Designing a minibinder against 6-phosphogluconolactonase

The target is 6-phosphogluconolactonase from Bacteroidales: MGKRHSWLCGILLAAPLLASCGGRASQKRSDSTLTMLVGSYAPANEEGVRMFRFDQETGDCKAVCGLKGISNPSFLIITDDGKRVYAVGENSEEKATAHLIRLNQQAGTLTLADTKAVHGADPCHLAIMPDSMHLVTANYSGGSITIFPLKADGTMGESDVIHFTGCGPDTTRQEQAHLHCVYPSPDGKWLMADDLGSDCIHMFPLAPRTRLGIDTSTAQNACMAPGSGPRHAVFDAEGKHLYLLNELQGDVVVCNYANGRLAQVQSIQADSVGARGSADIHLSPDGKYLYASNRLKADGIAIFKVDTHTGLLTRAGYQDTGAHPRNFAITPNGKYLLVACRDANCIEIYQRDAYTGMLTDTGKRIQMPRPVVIQFAR

The starting binder is: MSDRDDRSDRDERRRRLREELARDFAAQGLRAQFRDTRNGIITNLFYRRTGKRLPIQLDFYLSD

Computed backbone of the complex, before any changes:
């Protein structure tokens, strides 16, 4: 796959020439251009899900379309074939939904194809189990997860809900279970669910031939320090280390992972000012840097260097952002990091230095109300 | 379909679901305690070996 190109601004001022302005970036532009979906906190009568073309070589972005019909589509995932999108409707229990959206990347269209009740307040995260036959939502206020069977056409069947018990020492934020993130283990053997309220990761063996898709008898908890408030987590590409971001404590916990066992080997602060609002966490595509966003007092991205042999972290820097960086995404080529700044009503585009991990503000912004999730297709 | 036929069909679907769930949980070494609701089944789980209750509750939903 070829790539491209240069800038020839000086030539434009001289004469009308046959030379192509903006460079000789011929077919390479389509090779570098990604479909990008953005979810937001928006009422159903607004375009809460929006589609863009993002050029991961230049940082240029072009709006394509938007989708109405979902109240607060605050999290979404795109299937590996780039044809289906599953999104939450983050609302009270009576209105909480999960949605199937059909994505046509070539035509540039989004079509709402299925909607089902979650039966759990404030679904804020979702995942497809490795069997491709179950969709799971994490319900923050519901203290639960919801499991949908998936039909062959990608539509959802009847939901089943697992309610968790437990609490933590923060009586306001941890008065009950609060599920924030659901994800399979990279070996395809476990469903993991981060519980901010009880300070643990719930772990269930996957059981694809069952109605729930999990085995409840051998459920395990990986317990964090009391008051930590687990939120989002990522595995490294080899599946050897889990990096858990705790919202309340504001630390990243590094765990060695093998065969359904997590061994905590490091805790390192992402938030140094006690804001109690750490949000999102991602590794760079090469696994050499880890990023964690912090909301509220020092809105920004903490930057860590990863020791690729041990998985351990050292602090590399901090990038201030716009208000409430609830979510961010790194382009597949690793050159850009995009921050959804909910309270700044924009996505901020940063250039990423692969050698240092540091971020440089490009000054480019995508204006839209309350963006909170960014996903690249492909 | 009459209200009586719909209720009978829903009751039969609920019975089938309970039987399916009981078999699945038994294969996991669990005993299920079921309570019918209008929209499905509430389920509490117990380890067969010890009798200890699991610290989760499940709601299984049926379509109308």
């Amino acid at each position: 796959m070829g790539k491209r190109h240069s800038w020839l601004c000086g030539i434009l001022l001289a004469a009308p020439l046959l030379a192509s302005c903006g460079g000789r970036a011929s077919q390479k532009r389509s090779d570098s251009t990604l479909t990008m979906l953005v979810g937001s906190y928006a009422p159903a009568n607004e375009e809460g899900v929006r589609m863009f073309r993002f050029d991961q070589e230049t940082g240029d972005c072009k709006a394509v379309c938007g989708l109405k019909g979902i109240s607060n589509p605050s999290f979404l995932i795109i299937t590996d074939d780039g044809k289906r999108v599953y999104a939450v409707g983050e609302n009270s229990e009576e209105k909480a939904t999960a949605h199937l959206i059909r994505l046509n990347q070539q035509a540039g269209t989004l079509t709402l194809a299925d909607t089902k009740a979650v039966h759990g307040a404030d679904p804020c995260h979702l995942a497809i189990m490795p069997d491709s036959m179950h969709l799971v939502t994490a319900n923050y206020s519901g203290g639960s997860i919801t499991i949908f069977p998936l039909k062959a056409d990608g539509t959802m069947g009847e939901s089943d809900v697992i309610h968790f018990t437990g609490c933590g020492p923060d009586t306001t934020r941890q008065e009950q279970a609060h599920l924030h993130c659901v994800y399979p283990s990279p070996d395809g053997k476990w469903l993991m669910a981060d519980d901010l309220g009880s300070d643990c990761i719930h772990m269930f063996p996957l059981a694809p031939r069952t109605r729930l898709g999990i085995d409840t008898s051998t459920a395990q908890n990986a317990c964090m320090a009391p008051g930590s408030g687990p939120r989002h987590a990522v595995f490294d590409a080899e599946g050897k280390h889990l990096y858990l971001l705790n919202e309340l404590q504001g630390d990243v916990v590094v765990c060695n992972y093998a065969n359904g066992r997590l061994a905590q080997v490091q805790s390192i602060q992402a938030d140094s000012v006690g804001a109690r609002g750490s949000a999102d966490i991602h590794l760079s595509p090469d696994g050499k840097y880890l990023y964690a966003s912090n909301r509220l007092k020092a809105d920004g991205i903490a930057i860590f260097k990863v020791d690729t042999h041990t998985g351990l972290l050292t602090r590399a820097g901090y990038q201030d952002t716009g208000a409430h960086p609830r979510n961010f995404a790194i382009t597949p080529n690793g050159k850009y990091l995009l921050v959804a700044c909910r309270d700044a009503n924009c996505i901020e585009i940063y250039q990423r230095d692969a050698y240092t991990g540091m971020l440089t503000d490009t000054g480019k912004r995508i204006q839209m109300p309350r963006p909170v999730v960014i996903q690249f297709a492909r | 379909m009459s209200d009586r036929d719909d209720r009978s069909d829903r009751d039969e679907r609920r019975r089938r679901l309970r039987e399916e769930l009981a078999r699945d949980f038994a294969a996991q070494g669990l005993r299920a305690q079921f309570r019918d609701t209008r929209n499905g089944i509430i389920t509490n789980l117990f380890y067969r070996r010890t009798g200890k209750r699991l610290p989760i509750q499940l709601d299984f939903y049926l379509s109308d």

All structures here are predicted, and each binding outcome is computed from them rather than measured.

The first design is Q57Y: predicted binding improves over the starting baseline. Binder residue 57 lies in the third strand and pairs, backbone to backbone, with target His163. Glutamine offers only that hydrogen bond, whereas tyrosine keeps it and also rests against target His163 and Thr165. The broad ring probably covers this face of the target strand better than a flexible amide does. Tyr57 joins the baseline.

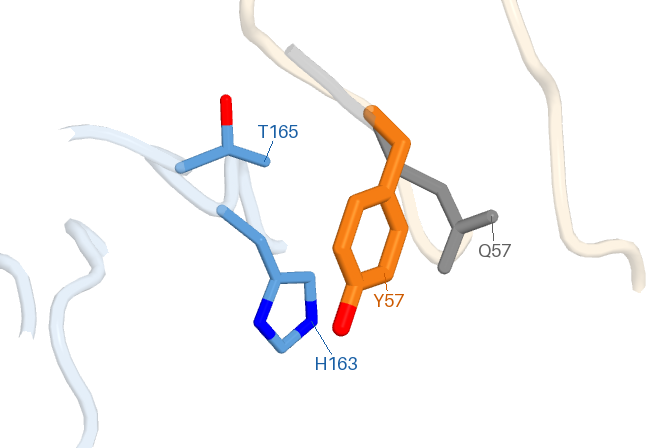
Q57Y is shown with the old side chain in gray, the new one in orange, and target His163 and Thr165 in blue. Dashes in these pictures mark polar contacts in a single prediction; some don't hold up in repeat predictions, and the text doesn't count them.

Incorporating F60R/Y61T is expected to reduce affinity sharply. In the baseline's third strand, Phe60 lies against target Asp160, Arg211 and Leu212, while Tyr61 contacts target His119 and hydrogen bonds through its backbone to Arg211. The new binder cannot be placed reliably, so there are no contacts to compare. Putting a positive charge near Arg211 could hurt, as could losing the tyrosine ring, but the two effects cannot be separated. Both replacements are dropped.

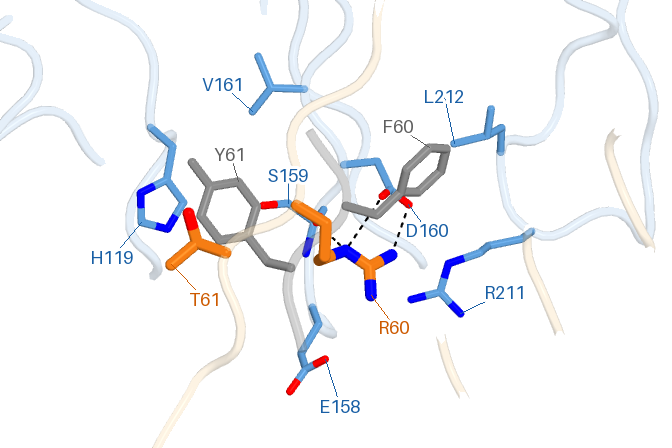
F60R/Y61T is shown with target residues including His119, Asp160, Arg211 and Leu212.

Y57Q/S63V renders the binder less potent in the prediction. Back as glutamine, binder residue 57 retains its backbone bond to target His163 but gives up the ring's contacts with His163 and Thr165. In the binder's terminal loop, Ser63 sits against target Glu158, which valine only grazes. The result agrees with the earlier preference for tyrosine, although a hydrophobic valine beside a carboxylate may also cost something. The baseline stands.

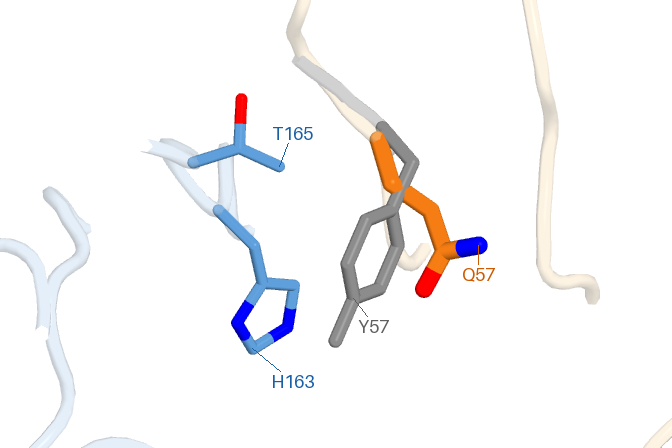
Y57Q is shown beside target His163 and Thr165.

Looking at L58I, the predicted binding verdict is favorable. Leu58, in the binder's third strand, touches target Ile162 and Leu212, and isoleucine keeps only the Ile162 contact. Elsewhere, binder Tyr61 gains contacts with target Glu158 and Val161, while binder Gln28 loses a hydrogen bond to target Thr216. Beta-branched residues favor an extended backbone, so the benefit may come from a better-seated strand. Ile58 is carried forward.

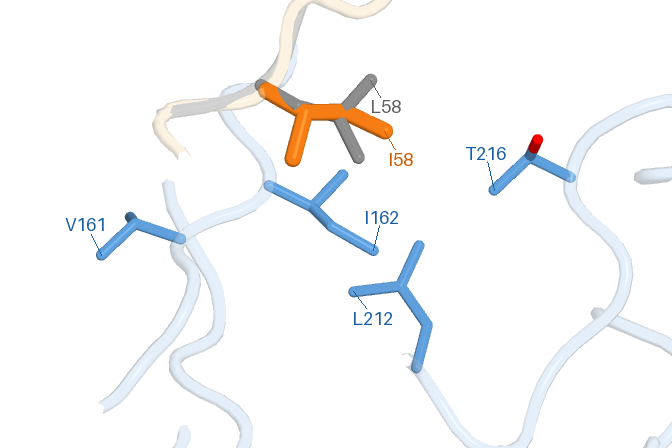
L58I is shown with target Val161, Ile162, Leu212 and Thr216.

L45I/F60M is flagged as probably far looser than the baseline in the prediction. Leu45, in the binder's second strand, only brushes target Thr216, while binder Phe60 leans on target Asp160, Arg211 and Leu212. With both replaced, no dependable bound arrangement emerges. Flexible methionine may be a poor stand-in for the ring, or isoleucine may disturb the binder's own fold, and the contacts cannot settle which. Neither is kept.

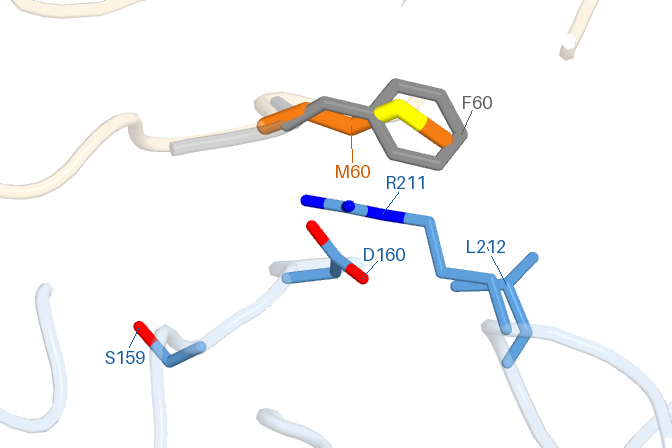
F60M is shown with target Ser159, Asp160, Arg211 and Leu212.

Next comes D24E: predicted binding holds about steady against the baseline. Asp24, on the binder's helix, has no persistent contact with the target in this baseline. Glutamate, one methylene longer, reaches target Thr210 and hydrogen bonds to the backbone of target Arg211. These contacts bring no clear gain, perhaps because ordering and desolvating a flexible carboxylate offsets them. Asp24 stays.

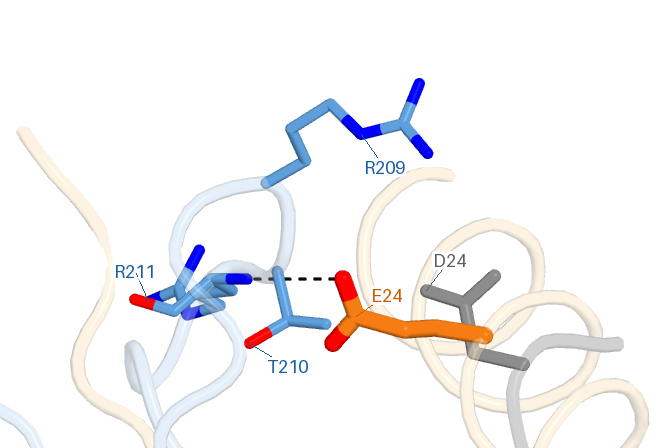
D24E is shown beside target Arg209, Thr210 and Arg211.

Incorporating Y57F/S63E is expected to leave affinity essentially unchanged. Phenylalanine at binder position 57 preserves both the backbone bond and the ring contact with target His163, suggesting that the tyrosine hydroxyl matters little. In the terminal loop, binder Glu63 merely skims target Gly157 and Glu158, where serine makes firmer contact with Glu158. Small opposing effects could be cancelling, and the baseline retains Tyr57 and Ser63.

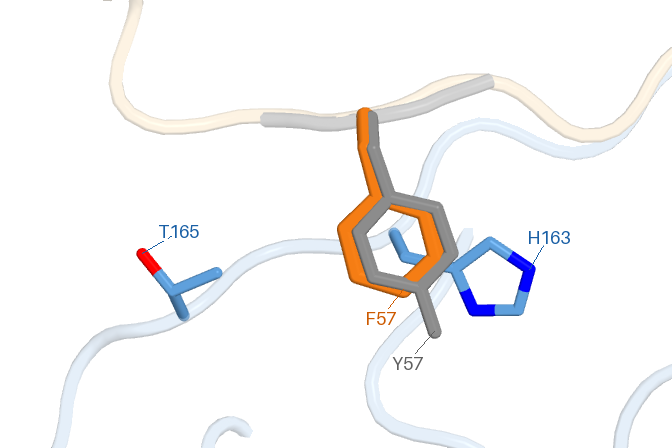
Y57F is shown beside target His163 and Thr165.

F60S/L62F renders the binder more potent, as modelled. Binder Ser60 exchanges the phenyl ring's contacts with target Asp160, Arg211 and Leu212 for a hydrogen bond to Asp160. In the terminal loop, Phe62 settles against target Glu158, which leucine hardly reaches. The binder's helix also gains two salt bridges, from Arg13 to target Glu158 and from Glu20 to target Arg211. Against that, binder Pro55 loses its backbone pairing with target Thr165, and binder Ile58 and Tyr61 lose contact with target Ile162 and Glu158, respectively. A small polar residue plausibly suits this charged patch and leaves room for Arg211 to meet the helix, though neither replacement is tested alone. Both enter the baseline.

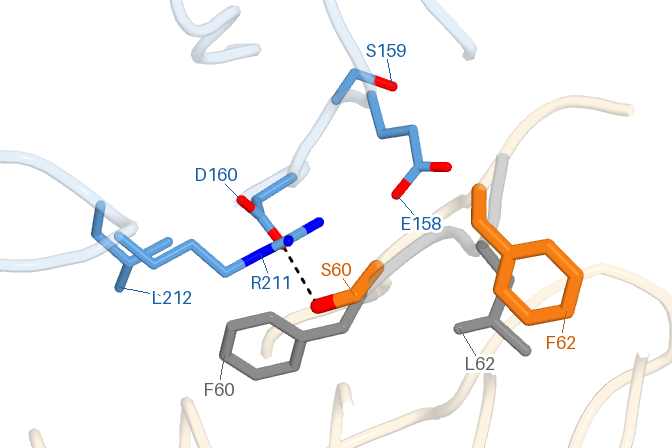
F60S/L62F is shown with target Glu158, Ser159, Asp160, Arg211 and Leu212.

For S60H, the computed binding verdict is unfavorable. Histidine keeps the hydrogen bond to target Asp160 and also presses against that residue. Along the same strand, binder Ile58 regains target Ile162, and binder Asp59 hydrogen bonds to target His163. These added contacts do not explain the decline. The imidazole may simply fit less comfortably than a small hydroxyl near target Asp160 and Arg211. Ser60 remains.

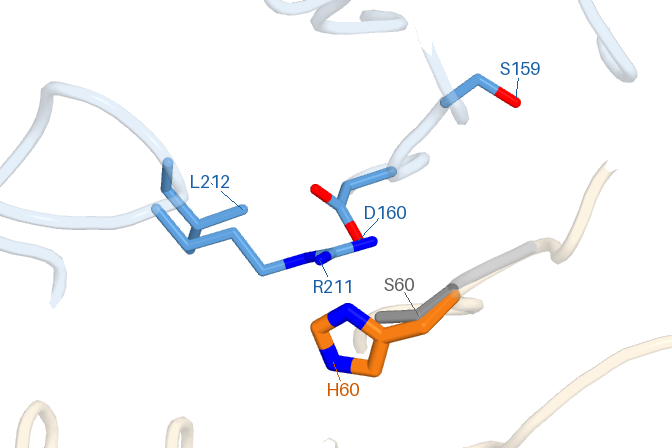
S60H is shown with target Ser159, Asp160, Arg211 and Leu212.

Q28M/F62L comes out of the prediction as probably tighter than the baseline. Gln28, on the binder's helix, contacts target Asp215 and hydrogen bonds to the backbone of target Thr216. Methionine gives up that bond but spans target Thr210 and Asp215, and its own backbone still bonds to target Ser217. Returning binder residue 62 to leucine weakens its contact with target Glu158, which binder Ser63 now lies against. A flexible nonpolar chain may fit this target loop better than an amide, but the gain belongs to the pair, which becomes the baseline.

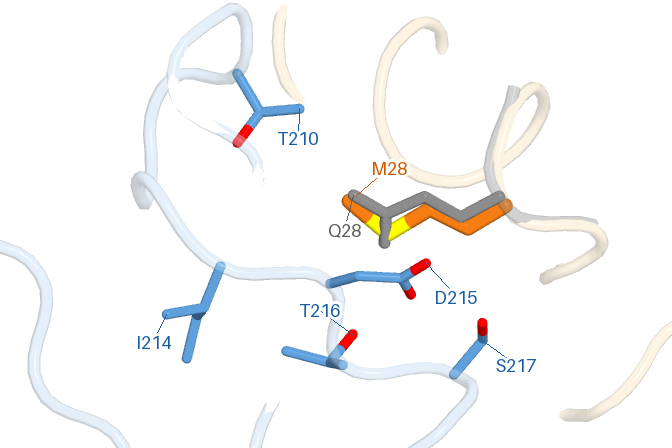
Q28M is shown with target Thr210, Ile214, Asp215, Thr216 and Ser217.

With Q33E, predicted binding holds about level with the baseline. Residue 33 lies in the binder's first strand, and neither glutamine nor glutamate makes lasting contact with the target. The added charge apparently has no partner across the interface, and the baseline keeps Gln33.

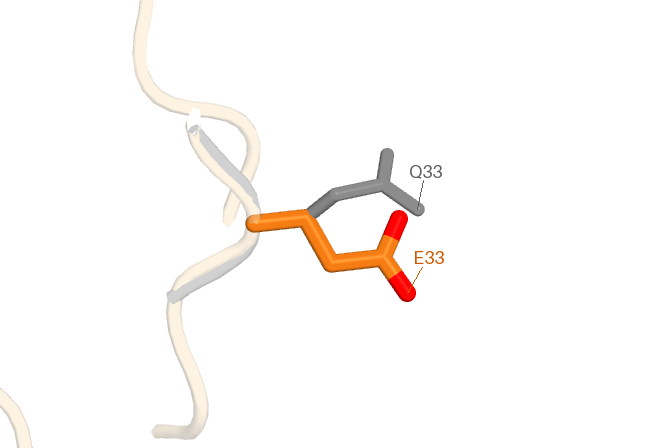
Q33E is shown with no target residue close enough to draw.

Incorporating D24E into the present baseline is expected to reduce affinity. By now, binder Asp24 already touches target Thr210 and bonds to the backbone of target Arg211. Glutamate keeps both interactions and adds side-chain contact with Arg211, but its neighbors on the helix lose out: Glu20 and Leu21 no longer nestle against Arg211, and Met28 leaves Thr210. Extra length that is harmless when aspartate makes no contact seems to crowd a helix that is already well seated. Asp24 is retained.

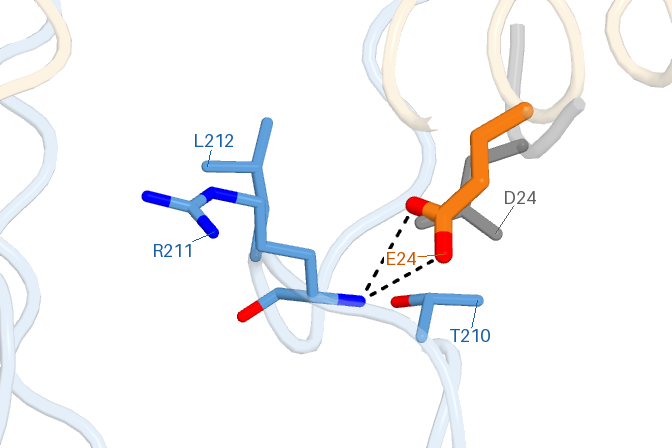
D24E is shown beside target Thr210, Arg211 and Leu212.

D11R/S60H renders the binder less potent in the prediction. Position 11, on the binder's helix, has no stable target contact as either aspartate or arginine. Binder His60 again adds close contact with target Asp160 to the hydrogen bond that serine makes, while binder Ile58 and Asp59 again pick up target Ile162 and His163. Since S60H alone is unfavorable, histidine is the likelier cause, although an effect of the charge reversal cannot be excluded. Neither replacement is adopted.

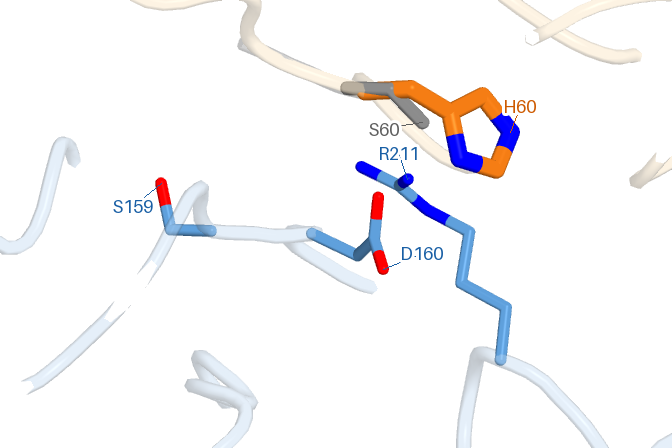
S60H is shown beside target Ser159, Asp160 and Arg211.

The best design overall carries Q28M/Q57Y/L58I/F60S, has a confidently modelled interface, and is predicted to bind far better than the start. Its sequence is: MSDRDDRSDRDERRRRLREELARDFAAMGLRAQFRDTRNGIITNLFYRRTGKRLPIYIDSYLSD

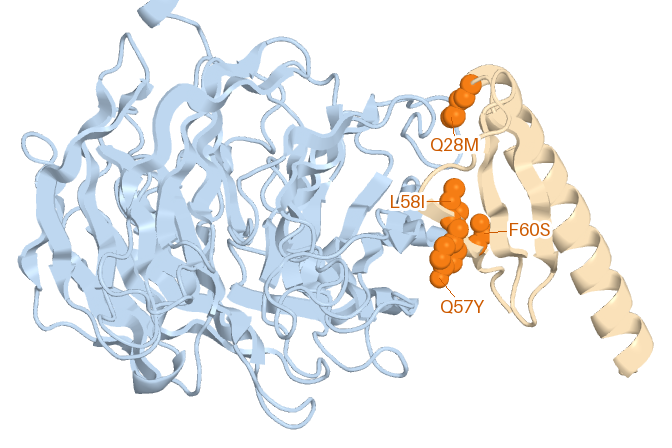
The final complex is shown with the target in pale blue, the binder in pale orange, and side chains that differ from the start as orange spheres.

The predictions favor a binder that lays a strand alongside target residues 159 to 164, with backbone bonds from binder positions 57, 59 and 61 to target His163, Val161 and Ser159. On that strand they favor an aromatic ring at 57 over target His163 and a beta-branched residue at 58. At 60, they prefer a small hydrogen-bonding serine to histidine beside target Asp160. The best design also keeps hydrophobic Ile56 against target Ile162 and Phe164, aromatic Tyr61 against target His119 and Val161, and polar Ser63 at target Glu158, though none of these is tested alone.

The other half of the site is the target loop from Thr210 to Ser217. Here the favored binder surrounds target Arg211 with Leu17, Leu21, a salt-bridging Glu20 and a short Asp24. Binder Phe25 covers target Leu212, Met28 spans target Thr210 and Asp215, and Leu30 and Tyr47 meet target Ser217. The predictions argue against glutamine at 57, histidine at 60, a longer acid at 24 once aspartate already reaches the loop, and most strongly the pairs F60R/Y61T and L45I/F60M. Throughout, they appear to reward side chains that fit with their neighbors more than those that simply add contacts.